Researcher: The starting design is a nanobody against a Vibrio protein, regulator of ribonuclease activity A.

Target sequence: MNEHYEQKLKQALRQKSVMPYLTIILGPTKEQCPVHTKNKGLVLPVDDRYWTEFPMRETSACRCSIRQVSKYEYQKLKAEGVLEVPVD

Starting design: EVQLVESGGGLVQPGGSLTLSCAASGSIRYLLVMAWYRQAPGKKRELVAGIISSVNTKYMDSVKGRFTISRDNAKNSVYLQMNSLRAEDTAVYYCAASLTYGTRGTFDYWGQGTLVTVSS

A model of the two together, with the target as the first chain:
């Protein structure tokens, strides 16, 4: 696991009680990182398996990162309908 | 290669209940999105319920309050609890899964289906 990403994930886990969610921050070359680009807008609990199964910055082409999300921001996003299962 | 296998279908009377299960096997990755679709004879396949990880759910309007999707992420298994079944719920039910969130309506893996018949 990339050291920068690992440290951000560890910090987020330590702050879980205040900032319980994470979201993806895409890098400038998003077309070259298909897994993370296809997951734009995803917000999941900090301890979700996603963050360890699809780690950021595993290749030099991946400049993606994570941002912490508060419970209040999560509830706002959910109310706006932007966290729904993507369907046709 | 991932294979999805549905189970739990059968014949049930109106007002009855069934639980559908879907288990993923093979070279298993984390399946971020899992869903149940259904198709009745002569109709388009339609989304019944979907879930992102184990947290964000979506239901078609006609099943809200009657059906519940749930998930065991450790096993890549998804379930559909169907209560208060009606004749119009008769269909082949399909499990679907995707490794990614943002591919609208496109799922990477599909099961073979399990028949649910709601009849007197």

How does it sit, numbering each chain sequentially rather than by an antibody scheme?

Modeller: Every structure and binding outcome here is a computed prediction, not a measurement. In the binder's CDR1, Y30 hydrogen-bonds to target D48 and lies against target R49, Y50, E53 and F54, while L32 rests on target L42 and Y50. In CDR2, I52 meets target V85, S53 bonds to target D48, and K58 forms a salt bridge with target E84. CDR3 lies along the target loop from K38 to L42.

Researcher: Describe the change in predicted affinity resulting from S53Y.

Modeller: Predicted affinity falls sharply. The serine's hydrogen bond to target D48 gives way to a ring lying against target P45 and D48. Contacts gained elsewhere, including a salt bridge from binder K58 to target D88, do not compensate. The site seems to suit a small donor beside the carboxylate.

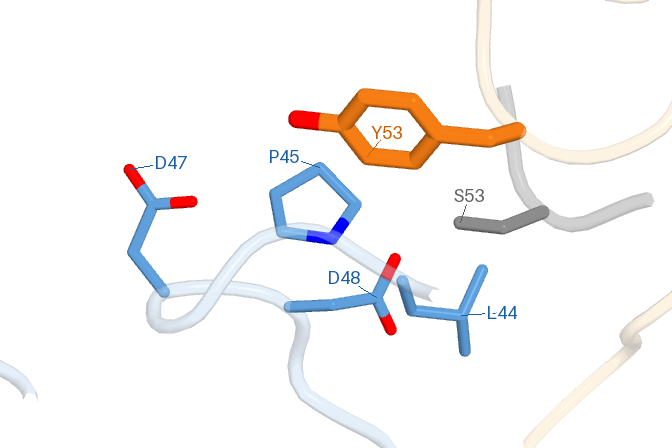
S53Y beside target P45 and D48, with the old side chain gray, the new one orange and target residues blue. Here and below, any dashes link polar atoms that lie close in one sampled model; the discussion ignores those that don't recur across predictions.

Researcher: Evaluate I52F against the incumbent, the best design so far, which is still the starting sequence.

Modeller: It probably underperforms the incumbent. Phenylalanine keeps the contact with target V85 and also reaches target L42 and L44. However, binder K58 leaves target V87 and switches its salt bridge from target E84 to D88. The extra bulk may disturb how the rest of CDR2 sits.

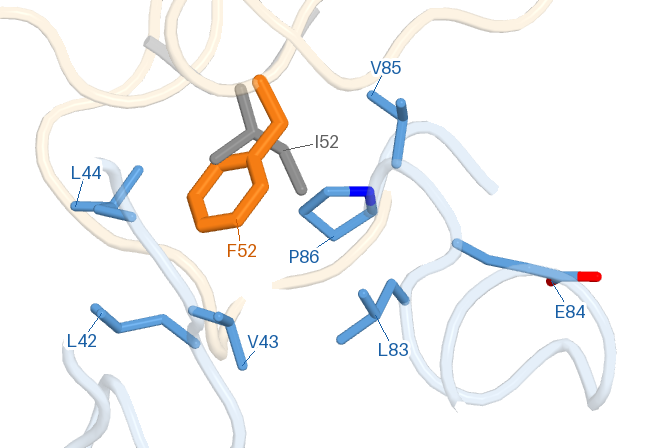
I52F among target L42, L44 and V85.

Researcher: Would the Y101R variant be preferred over the incumbent for engaging the target?

Modeller: Yes, it is predicted to bind better, and it becomes the incumbent. This CDR3 tyrosine lies across target K40, G41 and L42. Arginine exchanges that packing for hydrogen bonds to the backbone of target K40 and G41, keeping the contacts with target N39, V82 and P86. A long, flexible side chain may fit between these loops more easily than a rigid ring.

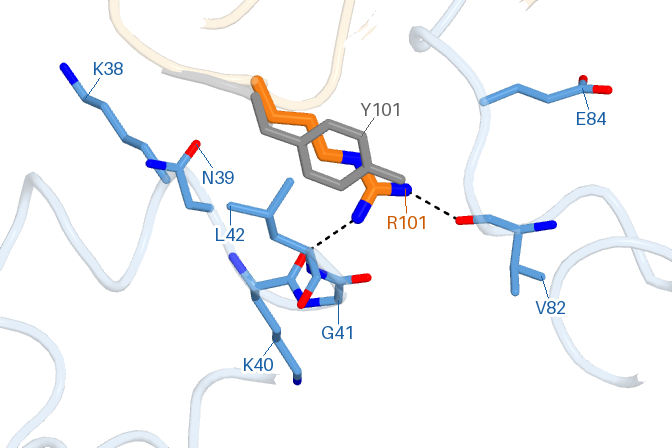
Y101R with target N39, K40, G41 and V82.

Researcher: What would you expect G50Y, G102S and G105I together to do to binding strength, if anything?

Modeller: Probably nothing, so the incumbent stays. In CDR2, Y50 gains a hydrogen bond to the backbone of target V85, which glycine only grazes. In CDR3, S102 loses the backbone bond to target K38, and position 105 remains at the fringe near target D88. Gain and loss may cancel, but their effects cannot be separated.

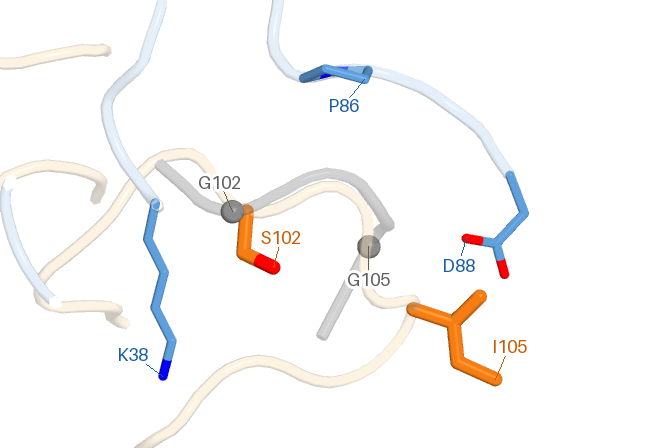
G105I and G102S near target K38, P86 and D88.

Researcher: Is this binder improved by R101M?

Modeller: It appears not; predicted binding is about the same, and arginine stays. Methionine keeps the main-chain bond to target N39 and nestles against target L42 and P86, but loses the bonds to target K40, G41 and V82. Neither those bonds nor the charge looks essential, then. What both residues offer over tyrosine may be a slender, flexible shape.

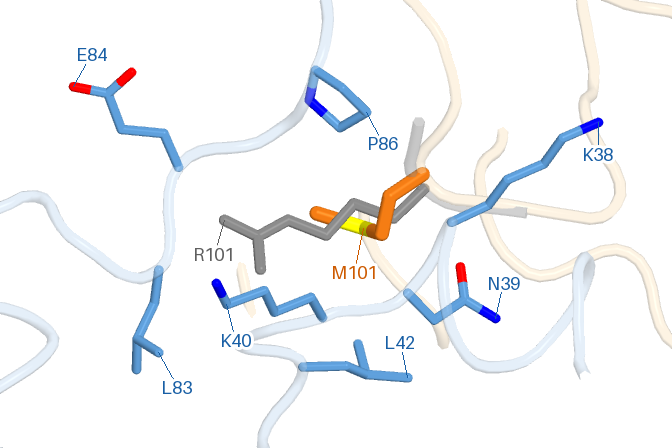
R101M with target N39, L42 and P86.

Researcher: Sort N56V into one of three bins: stronger binder, weaker binder, or no change.

Modeller: No change is predicted, and N56 is kept. Valine gives up this CDR2 residue's hydrogen bond to target Y74, stays against target L83 and adds contact with target E84. Either the bond contributes little or the packing replaces it.

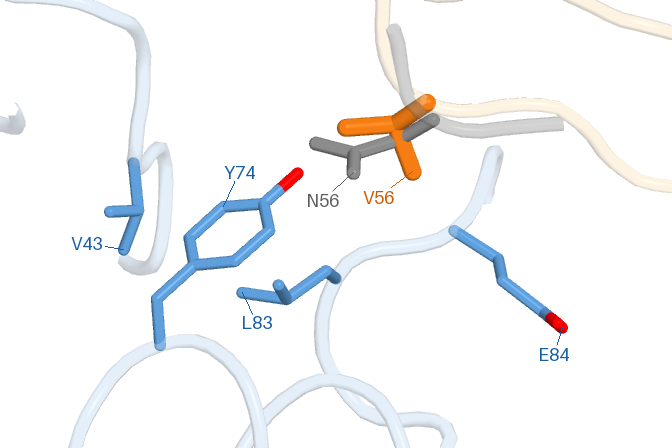
N56V near target Y74, L83 and E84.

Researcher: How does predicted affinity respond to G50L?

Modeller: It falls. Leucine settles on target V85, which glycine hardly reaches, but binder K58 loses its packing against target E84 and V87. Size alone is a poor explanation, since the variant carrying tyrosine here holds level. Leucine's branched shape or its inability to make tyrosine's hydrogen bond may matter, though that variant's other mutations cloud the comparison.

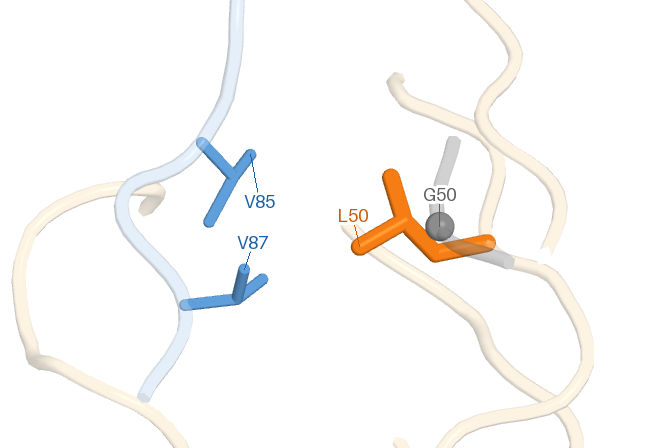
G50L beside target V85 and V87.

Researcher: How does a variant with Y30V, G50A and V55K compare with the incumbent?

Modeller: It probably underperforms by a wide margin. No reliable bound arrangement emerges, so only the old contacts offer clues. Valine removes the ring spanning target R49, Y50, E53 and F54, lysine puts a charge where V55 meets target P45, and alanine adds a methyl near target V85. No single mutation can be blamed.

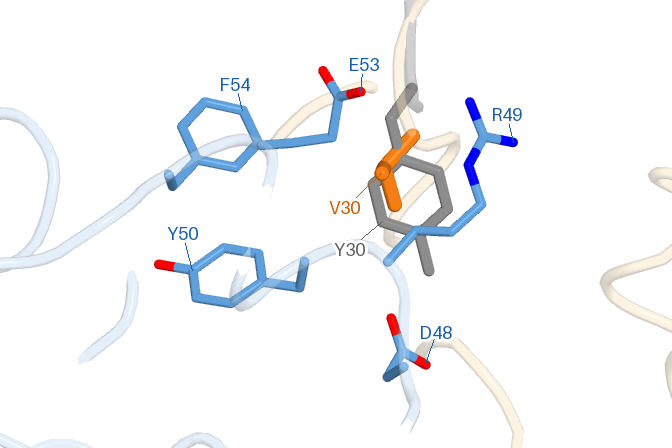
Y30V with target D48, R49, Y50, E53 and F54.

Researcher: Would L32Q be preferred over the incumbent?

Modeller: No, the incumbent is predicted to bind far better. Leucine sits against target L42 and Y50, whereas glutamine only brushes them. Binder N73, in the framework, also loses its backbone bond to target R49. This hydrophobic patch probably offers a polar amide little in return for shedding its water.

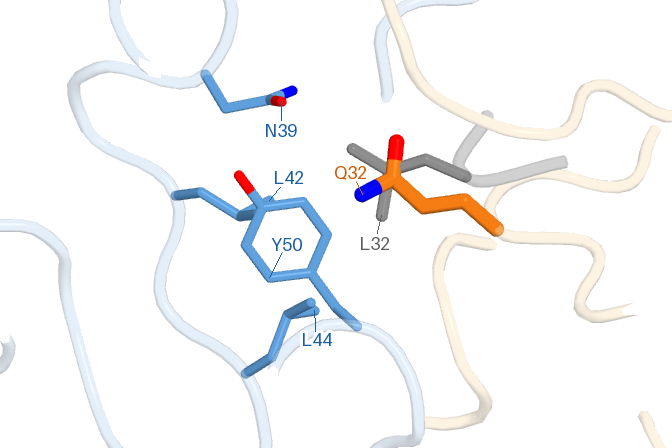
L32Q among target N39, L42, L44 and Y50.

Researcher: What do you expect from L32Y, I52M and T100L together?

Modeller: I expect much weaker binding, and the variant cannot be placed on the target with confidence. In the incumbent, L32 meets target L42 and Y50, I52 meets target E84 and V85, and T100 meets target K38 and N39. Reshaping all three CDRs at once may spoil the fit, but each mutation's share is unknown.

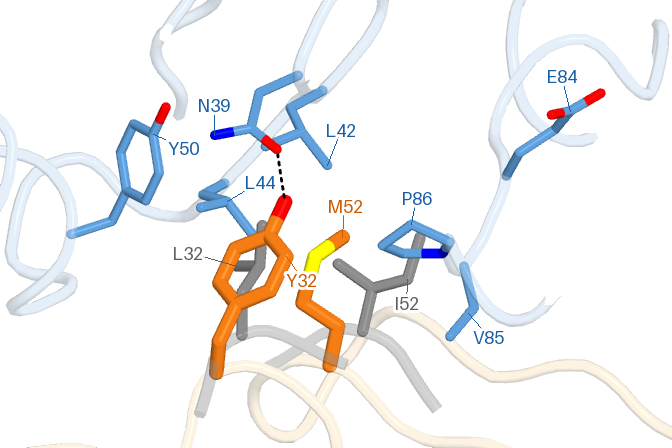
I52M and L32Y with target L42, Y50, E84 and V85.

Researcher: Does I52N improve the binder?

Modeller: It appears not; predicted binding worsens greatly, leaving no trustworthy model of the complex. Asparagine puts a polar amide where isoleucine lies against target E84 and V85. Taken with I52F, this suggests that the position needs a hydrophobic side chain of moderate size.

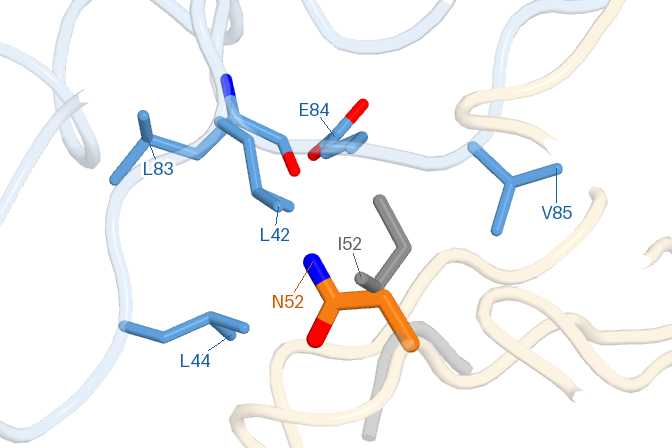
I52N laid onto the earlier design's pose, near target L44, E84 and V85.

Researcher: Which bin takes R29Y, L32F and G102N together: stronger, weaker or unchanged?

Modeller: Much weaker, by prediction, with no dependable placement on the target. Binder R29 only skims target E53 beforehand, while L32 occupies the hydrophobic patch and G102 pairs its backbone with that of target K38. Every variant so far that replaces L32 fares badly, which casts suspicion on phenylalanine without isolating it.

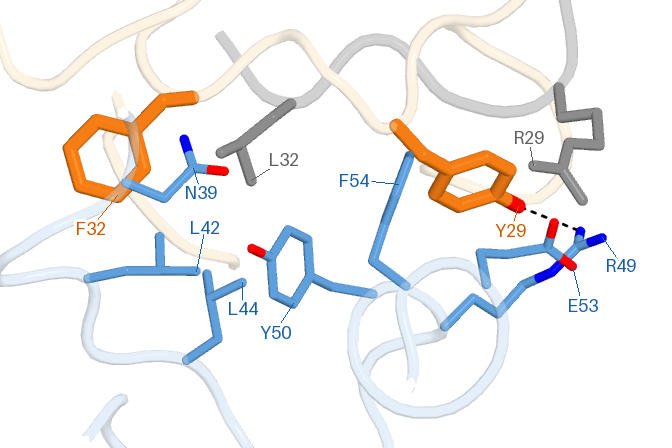
L32F and R29Y with target L42, Y50 and E53.

Researcher: Describe what T100N does to predicted affinity.

Modeller: Predicted affinity rises, and N100 joins R101 in the incumbent. Like threonine, asparagine rests against target K38 and N39, but it adds a hydrogen bond to that N39. Its amide reaches farther than threonine's hydroxyl and can both donate and accept, which plausibly explains the gain even though binder R101 loses its bond to target G41.

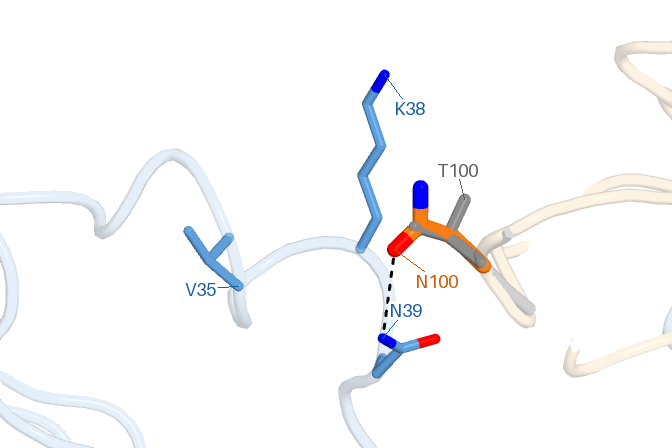
T100N beside target V35, K38 and N39.

Researcher: Evaluate Y30Q against this incumbent.

Modeller: It probably matches it, so tyrosine stays. Glutamine preserves the hydrogen bond to target D48 and the packing on target R49 and Y50. It loses the ring's contact with target E53 and F54, but bonds to the backbone of target Y50 and, through its own backbone, to target E53. Polar contacts seem able to stand in for aromatic surface here.

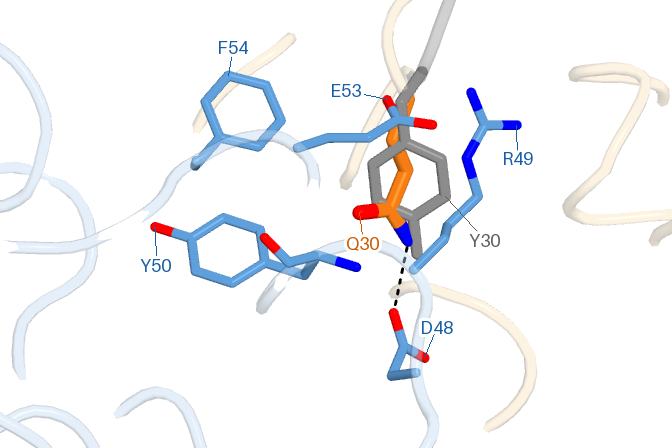
Y30Q with target D48, R49, Y50 and E53.

Researcher: Would a variant with Y30F, S53I and R104K be preferred?

Modeller: No, the incumbent binds far better in the predictions. Phenylalanine keeps the ring packing and isoleucine finds target L44, but both lack the hydroxyl that bonds to target D48. In CDR3, lysine fails to retain R104's salt bridge with target D88, and binder N100 also loses its bond to target N39. Abandoning the target's carboxylates is a likely cause, though the cost cannot be divided among the mutations.

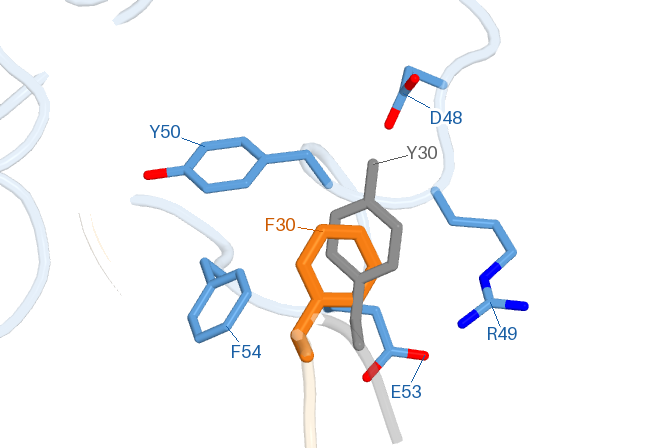
Y30F with target D48, Y50, E53 and F54.

Researcher: What would you expect R29N to do to binding strength?

Modeller: Probably nothing, and R29 is retained. This CDR1 arginine has only a glancing contact with target E53, and asparagine has no consistent partner. There seems to be little at stake at this edge of the interface.

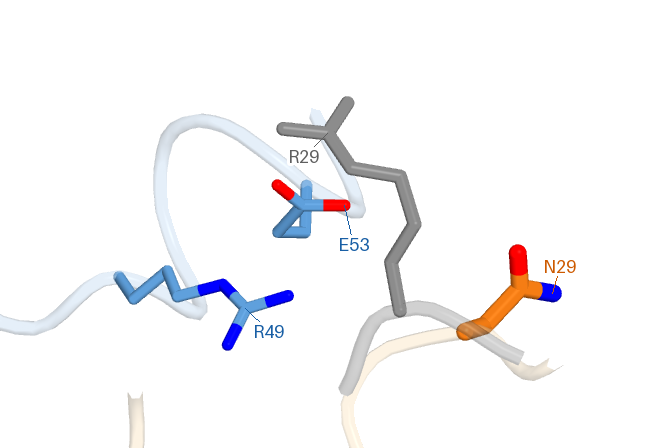
R29N near target R49 and E53.

Researcher: Is the binder improved by Y30Q, S54D and L99Q together?

Modeller: It appears so; predicted binding strengthens, and all three are carried forward. Q30 makes the same contacts as it does alone. In CDR2, D54 replaces a serine with no regular partner and sits near target D48, a normally unfavorable pairing of like charges. In CDR3, Q99 only grazes target N39, as leucine does. Binder A74 gains a backbone bond to target R49, hinting at a small shift in seating. Since Y30Q alone is neutral, the gain presumably involves at least one of the other mutations, but their contacts do not explain it.

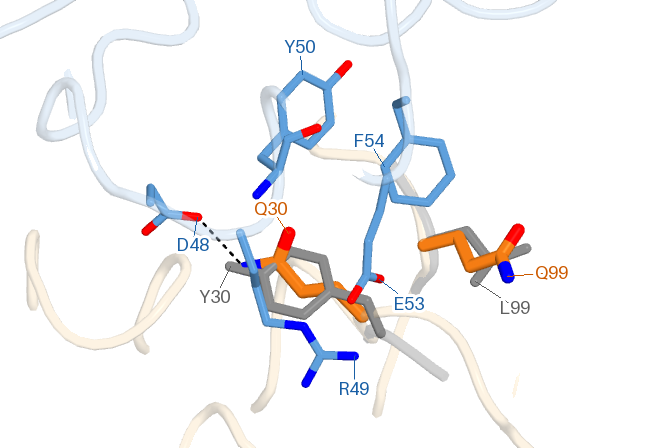
Y30Q and L99Q, with target D48, R49, Y50 and E53.

Researcher: Sort N100W: stronger binder, weaker binder, or no change.

Modeller: Weaker binder, as modelled, so N100 stays. Tryptophan remains against target K38 and reaches target V35, but gives up both the packing and the hydrogen bond with target N39. A compact polar partner for that residue seems worth more than a large ring.

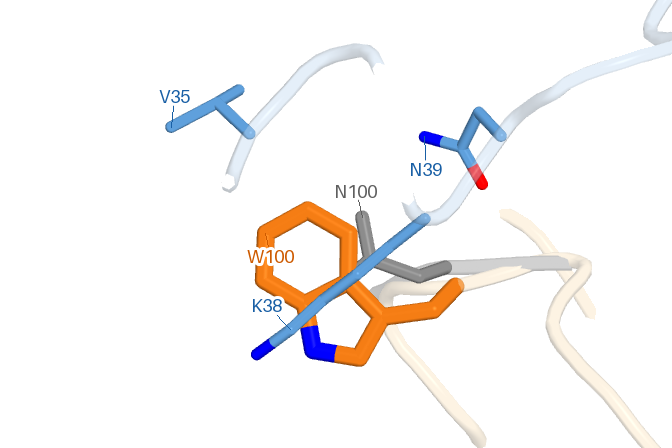
N100W beside target V35, K38 and N39.

Researcher: Which design comes out best overall?

Modeller: The one carrying Y30Q, S54D, L99Q, T100N and Y101R. It is predicted to bind far better than the start, and its interface is modelled with confidence.

Final design: EVQLVESGGGLVQPGGSLTLSCAASGSIRQLLVMAWYRQAPGKKRELVAGIISDVNTKYMDSVKGRFTISRDNAKNSVYLQMNSLRAEDTAVYYCAASQNRGTRGTFDYWGQGTLVTVSS

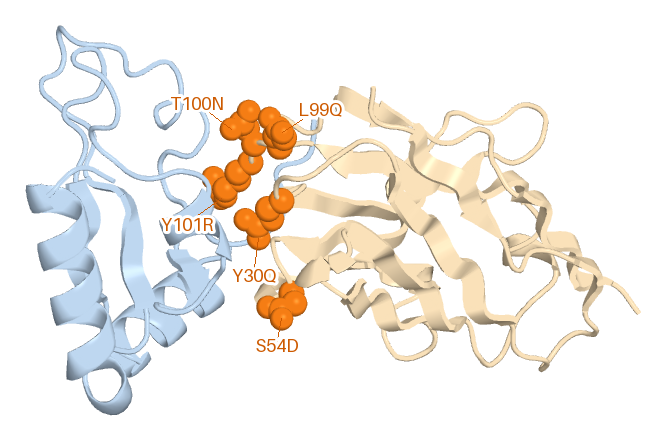
The whole final complex, with the target pale blue, the binder pale orange and side chains that differ from the start as orange spheres.

Researcher: What does this target want from a binder?

Modeller: The predictions favor medium-sized aliphatic side chains on its hydrophobic surface: binder L32 on target L42 and Y50, and binder I52 on target V85. Around them, they favor hydrogen-bond donors for target D48, with serine at binder position 53 and glutamine or tyrosine at 30. In CDR3, they favor asparagine at 100 for target N39 and a long, flexible residue at 101, either arginine or methionine. The best design also keeps salt bridges from binder K58 and R104 to target E84 and D88, and includes binder D54 and Q99, though no variant isolates any of these. Binder positions 29 and 56 each tolerate the single mutation tried.

The predictions argue against polar amides at binder positions 32 and 52, large rings at 52, 53 and 100, and leucine at 50. Added bulk often finds new contacts on this target, yet predicted binding tends to drop when it displaces those already in place.